Interviewer: The target is a SET domain-containing protein from Nostocales: MLVFRDTETKGRGIFAQQDFAKGDLIERAAVIVIPKQQVKLITKTVLLNYYFGWHGESGAIGLGFASLFNHSYHPNAVYIKNFAKNVIDIVAHQYIREGQEITINYNGQVDDISPVWFDVEE

The starting nanobody, numbered sequentially like the target, is: QWQLVESGGGLVQAGGSLRLSCTASGFDFDLYNMGWYRQTAGNEREWVAFIWSDGSTKYADSVKGRFTISRDNAKNTVYLQMNSLKPEDTAVYYCAASRTGKGDKSWGQGTPVTVSS

Predicted structure:
Amino acid sequence: MLVFRDTETKGRGIFAQQDFAKGDLIERAAVIVIPKQQVKLITKTVLLNYYFGWHGESGAIGLGFASLFNHSYHPNAVYIKNFAKNVIDIVAHQYIREGQEITINYNGQVDDISPVWFDVEE
Amino acid sequence: QWQLVESGGGLVQAGGSLRLSCTASGFDFDLYNMGWYRQTAGNEREWVAFIWSDGSTKYADSVKGRFTISRDNAKNTVYLQMNSLKPEDTAVYYCAASRTGKGDKSWGQGTPVTVSS
């Protein structure tokens, strides 16, 4: 169970409403695939901050909460792309207590500290 | 086909310099952010330097002041100028391309660099 909650100091985030053990599936989200030719168009909109890279230089918007998780270089969850089923799985990378914010590394690997496209305020 | 090819690696004495190049083909290079990573045997790949499509740069602390990343969009090429090389800089150096999307990163095959004392 997840909740999307505003904070005055951190913007919006996704918070756990139950405990998750390492390896638990937090969410399986369907995606809307964005053809390669249209990706350039969405990067000129607010969707530039929400889409995932997809196969063949295409993009994807995760439905449900998948596109709304905040970035962290010390995440408690990881996203896994499934191109065959067009879903993204959000999986607990460590134990997550009820009430904790759930975060992912936007680079796709939990320990990749390379920059993302925006300035990170951690 | 979409491709990144690194070159310029080799053997160099400590205190020396090398310039790595990474040439891209098969995509619209000037829309991509570019980065350099390195990997030693038995270890995870380590980020070294990053250059955004607008030319802004960022460096890992271990290379600040010694390494410079640059790009030439006309040649579809990113460079890593490595000065004041140390034995601990010995690694295989990889170039990577990414867009603004989450997990939208692609890799070259790597070029080895050896710094002898």

Designer: Nothing here is measured; all structures and effects on binding are computed predictions.

Interviewer: Would the nanobody bind less well with Leu31Lys and Gly101Trp?

Designer: Yes, far less well, by prediction. Originally, its Leu31 rests against target Lys40, and its Gly101 backbone hydrogen-bonds to target Tyr51. The variant has no reliable pose, so charge repulsion at 31 and crowding at 101 are only guesses. The starting design remains the incumbent, the best so far.

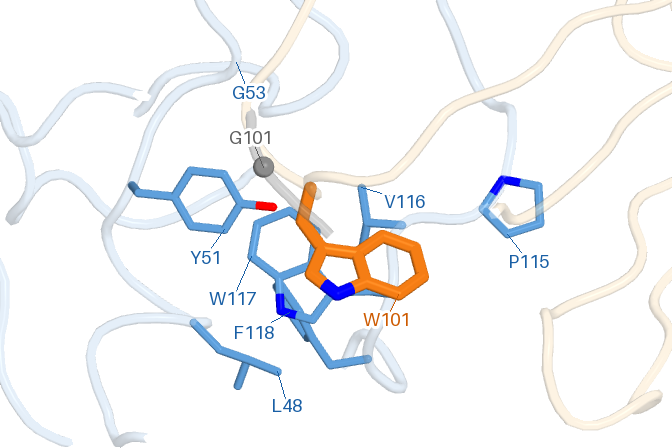
Gly101Trp overlaid on the earlier pose near target Tyr51 and Trp117, with the old residue gray, the new orange and the target blue. The close-ups each come from a single predicted structure, whose polar contacts are dashed; only those that persist from model to model count as bonds in the text.

Interviewer: What would you expect from Trp52Phe, Arg99Gln and Lys102Pro?

Designer: Probably weaker binding, so the incumbent stays. In CDR3, Lys102 pairs its backbone with those of target Tyr51 and Gly53. Proline still touches nearby aromatic rings but loses that pairing, plausibly because it lacks an amide hydrogen. The other mutations also rearrange hydrogen bonds and may share the blame.

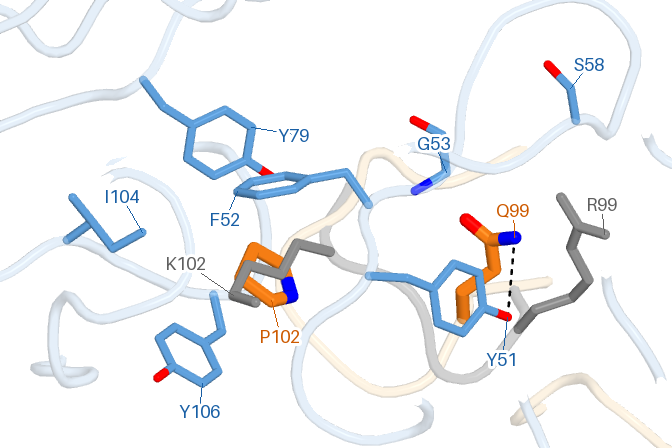
Lys102Pro and Arg99Gln with target Tyr51, Phe52, Gly53 and Tyr106.

Interviewer: Is Phe27Asn something I'd regret ordering?

Designer: Not really; predicted binding is about unchanged. Phe27 in CDR1 only grazes target Glu57, and asparagine finds no lasting partner, suggesting a peripheral position. The incumbent keeps phenylalanine.

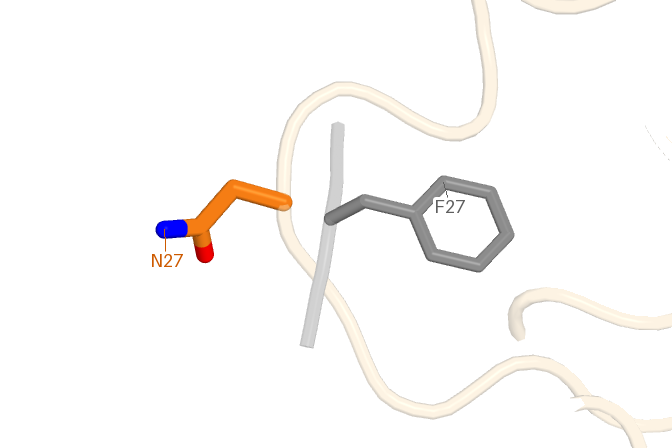
Phe27Asn, with the old binder overlaid on the new pose and no target residue close enough to draw.

Interviewer: What's the verdict on Lys105Tyr?

Designer: Unfavourable, with weaker predicted binding. This CDR3 lysine forms a salt bridge with target Asp112 and a hydrogen bond with Ser114. Tyrosine instead engages target Asn107, which apparently cannot repay the lost charge pairing. Lysine stays.

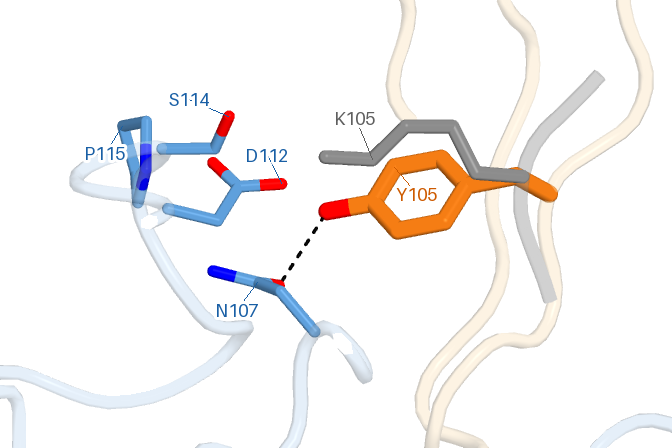
Lys105Tyr with target Asn107, Asp112 and Ser114.

Interviewer: Choose one label for Arg99Ser, Gly101Arg and Lys102Gln: beneficial, detrimental or neutral.

Designer: Detrimental, severely so in the model, and none is kept. The original CDR3 residues hydrogen-bond to several target residues, including Tyr51, Gly53 and Ser58. The variant cannot be placed with confidence, so its contacts offer no explanation.

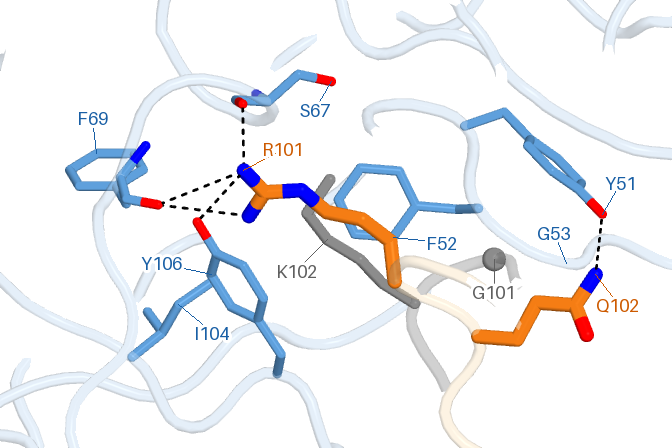
Lys102Gln and Gly101Arg with target Tyr51, Phe52 and Tyr106.

Interviewer: Would Phe50Ala bind less well than the incumbent?

Designer: Yes, that is the prediction, so it is dropped. The ring of Phe50 in CDR2 lies against target Pro115, a favourable nonpolar pairing. Alanine makes no consistent contact, probably because it is too short.

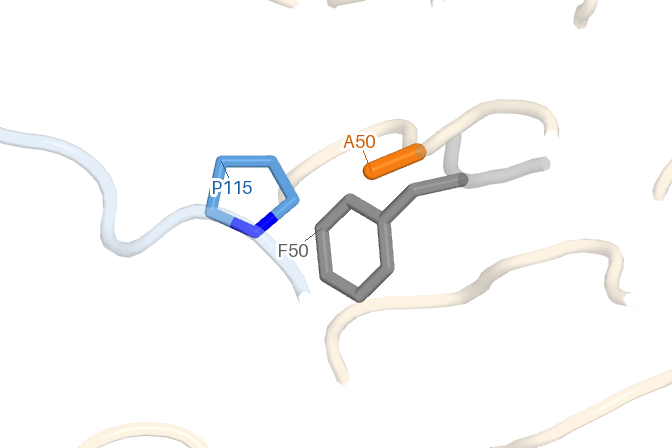
Phe50Ala beside target Pro115.

Interviewer: What should Trp52Phe, Arg99Glu and Lys102Pro do to binding?

Designer: Probably weaken it. Binder Glu99 gains a salt bridge with target Lys81 but gives up arginine's bonds to the backbone of target Glu57 and Ser58. Binder Pro102 again lacks the backbone pairing, while its Phe52 keeps nonpolar contact. No single cause is isolated, and the incumbent stands.

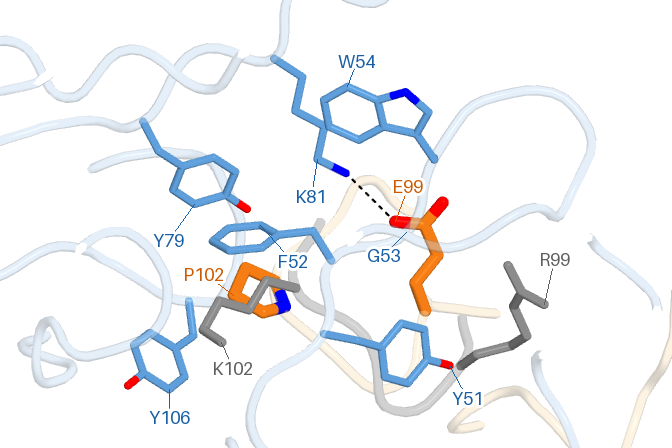
Lys102Pro and Arg99Glu with target Phe52, Gly53, Lys81 and Tyr106.

Interviewer: Would I regret ordering Arg99Gln alone?

Designer: No, it improves predicted binding and becomes the incumbent. Like arginine, glutamine touches target Glu57 and hydrogen-bonds to the Ser58 backbone, so a shorter, neutral side chain seems sufficient. The binder's framework Trp47 also gains contact with target Ile113, perhaps reflecting better seating.

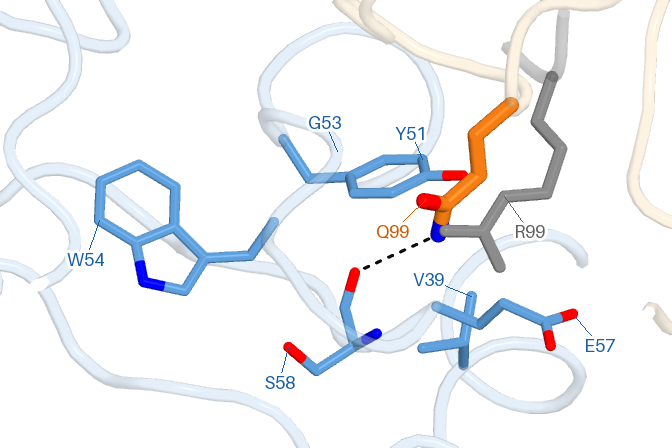
Arg99Gln with target Trp54, Glu57 and Ser58.

Interviewer: What's the verdict on Gly103Ser with Asp104Ser?

Designer: Unfavourable: computed binding weakens, and the pair is dropped. In the new incumbent's CDR3, Gly103 hardly meets the target, while Asp104 forms a salt bridge with target Lys81. Ser103 adds backbone hydrogen bonds to target Tyr79 and Tyr106, but Ser104 loses the bridge, which may outweigh them here.

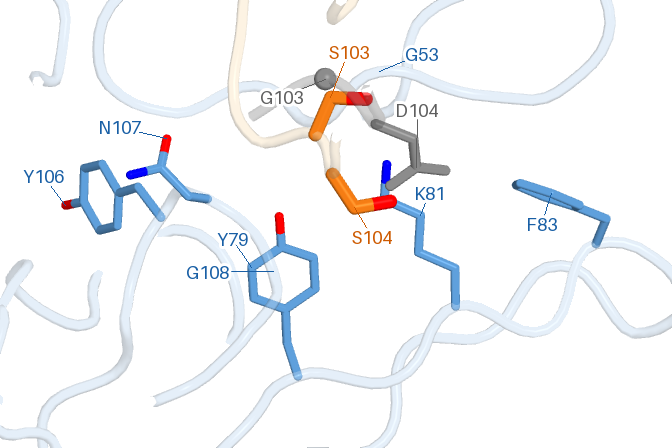
Gly103Ser and Asp104Ser with target Tyr79, Lys81 and Tyr106.

Interviewer: Which label fits Asp28Thr, Thr100Pro and Gly103Ser?

Designer: Beneficial, by prediction, and all three join the incumbent. In CDR1, Thr28 trades a salt bridge with target Lys40 for hydrogen bonds to Lys36 and Glu57. Binder Pro100 gives up hydrogen bonds to target Tyr51 but nestles against it and Thr43, possibly stiffening CDR3. Binder Ser103 again bonds to target Tyr79 and Tyr106. The bridge to target Lys81 disappears here too, so it seems dispensable. Credit belongs to the set.

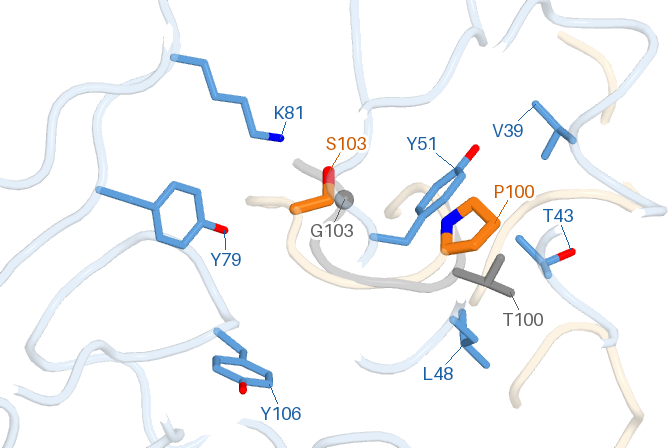
Thr100Pro and Gly103Ser with target Thr43, Tyr51, Tyr79 and Tyr106.

Interviewer: Would a variant with Phe27Lys, Lys102Tyr and Asp104Leu bind less well?

Designer: Yes, far less well in the model, so the incumbent holds. Binder Phe27 and Asp104 only brush the target, whereas Lys102 sits among target Phe52, Tyr79, Ile104 and Tyr106. That makes its replacement my main suspect, but there is no trustworthy pose to check.

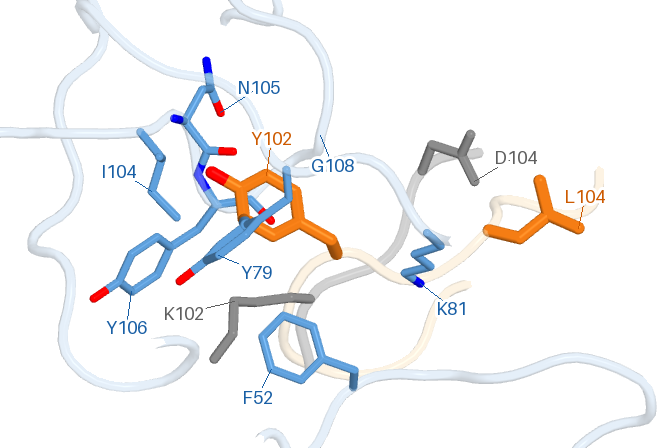
Lys102Tyr and Asp104Leu with target Phe52, Tyr79 and Tyr106.

Interviewer: What do you expect from Gln99Met with Lys102Pro?

Designer: Probably much weaker binding, so neither is kept. Binder Gln99 now hydrogen-bonds to the backbone of target Trp54 and Ser58; methionine has no side-chain donor and scarcely makes contact. Proline at 102 again loses lysine's hydrogen bonds. This step appears to loosen two anchors at once.

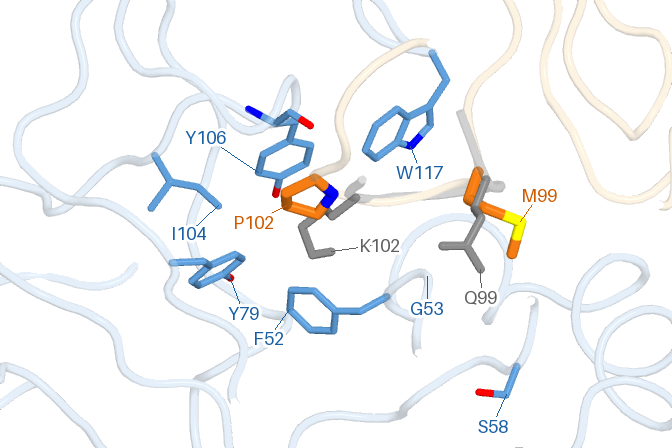
Lys102Pro and Gln99Met with target Phe52, Gly53, Ser58 and Tyr106.

Interviewer: Would I regret ordering Lys58Val, Lys102Glu and Lys105Tyr?

Designer: Probably; predicted binding gets far worse, and the lysines stay. Lys58 in CDR2 pairs with target Asp119, and binder Lys105 with target Asp112. Binder Lys102 donates hydrogen bonds to the target backbone at Asn49 and Tyr50, which glutamate's carboxylate cannot. Losing these could explain it, though no dependable pose emerges.

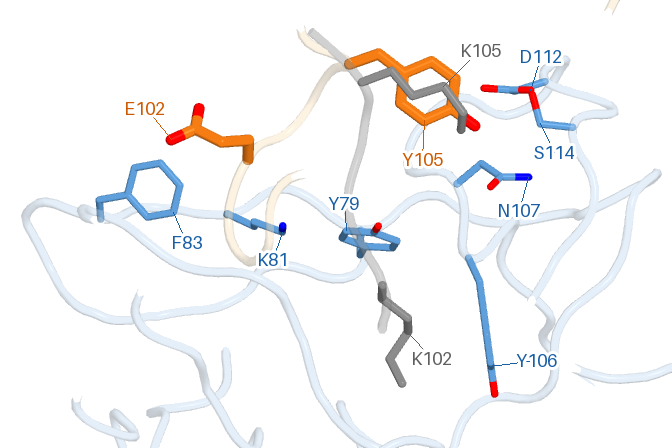
Lys102Glu and Lys105Tyr overlaid on the earlier pose, with target Tyr79, Tyr106 and Asp112.

Interviewer: What's the verdict on Phe27Leu, Thr28Gly and Pro100Tyr?

Designer: Unfavourable, with much weaker modelled binding, so nothing carries forward. Binder Leu27 stays marginal, and Gly28 loses threonine's bonds to target Lys36 and Glu57. Tyrosine keeps proline's partners and adds target Leu48. Introducing glycine while removing proline may also make both loops floppier.

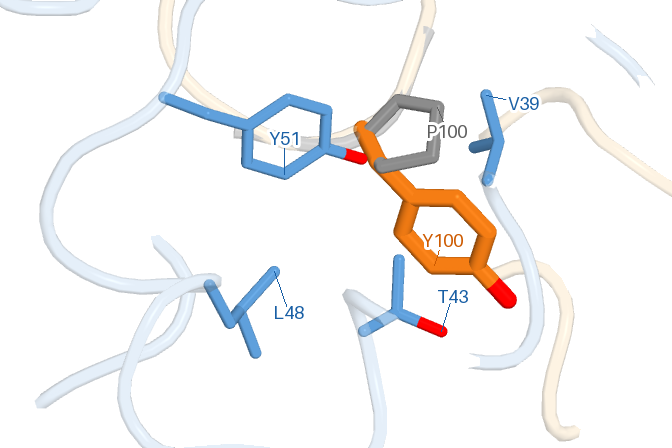
Pro100Tyr with target Thr43, Leu48 and Tyr51.

Interviewer: Is Gly101Lys beneficial, detrimental or neutral?

Designer: Strongly detrimental, by prediction. Glycine lies lightly against target Leu48, Tyr51 and Trp117. Lysine presses on Leu48 and Trp117, while other binder residues lose contacts with target Val116 and a hydrogen bond to Glu57. I infer there is little room here, which also fits the tryptophan and arginine variants. Glycine stays.

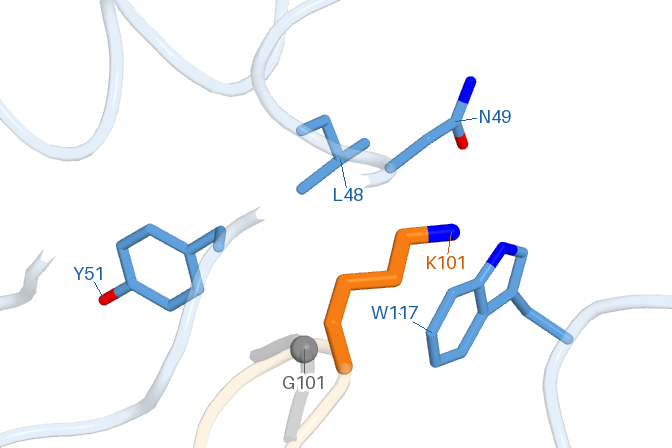
Gly101Lys with target Leu48, Tyr51 and Trp117.

Interviewer: Would Phe50Val with Trp52Phe bind less well than the incumbent?

Designer: No, it is predicted to bind better, and both are kept. In CDR2, valine still reaches target Pro115, as alanine does not. Binder Phe52 retains tryptophan's contacts with target Val116 and Trp117, though not Pro115. Smaller nonpolar groups may fit more comfortably, but no new contact explains the gain.

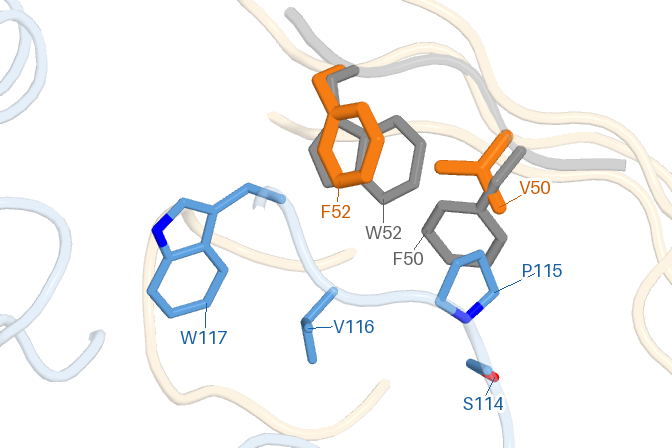
Trp52Phe and Phe50Val with target Pro115, Val116 and Trp117.

Interviewer: Which design is best overall?

Designer: The one carrying Asp28Thr, Phe50Val, Trp52Phe, Arg99Gln, Thr100Pro and Gly103Ser. Its interface is confidently modelled, and its predicted binding is far better than at the start. Its sequence is: QWQLVESGGGLVQAGGSLRLSCTASGFTFDLYNMGWYRQTAGNEREWVAVIFSDGSTKYADSVKGRFTISRDNAKNTVYLQMNSLKPEDTAVYYCAASQPGKSDKSWGQGTPVTVSS

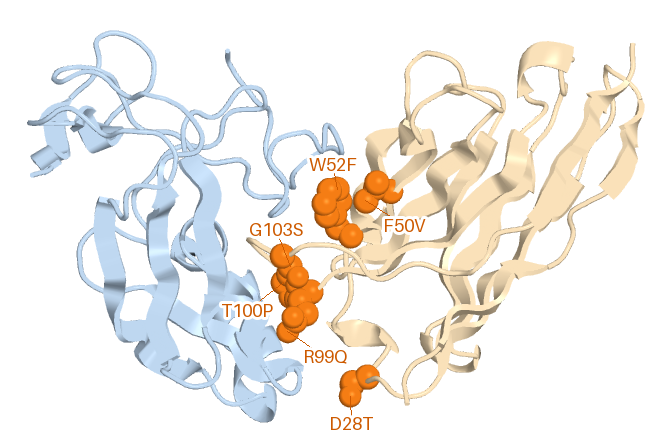
The whole final complex, with the target pale blue, the binder pale orange and the mutated side chains as orange spheres.

Interviewer: What does this target want from a binder?

Designer: The predictions favour a CDR3 that pairs its backbone with target Tyr51, Gly53 and Tyr106. Binder Lys102 is central, with its long chain among aromatic rings and its tip bonding to backbone. Every variant replacing it fares worse, although none changes it alone. Around it, they favour a neutral amide at 99, glycine at 101, and Pro100 and Ser103 together with a small hydrogen-bonding threonine at 28.

Along the target loop from Asp112 to Asp119, they favour moderately sized nonpolar side chains at binder positions 50 and 52, with lysines at 58 and 105 to meet the aspartates. They argue against bulk at 101, trimming 50 to alanine, removing the charge at 105, and combinations that put proline at 102.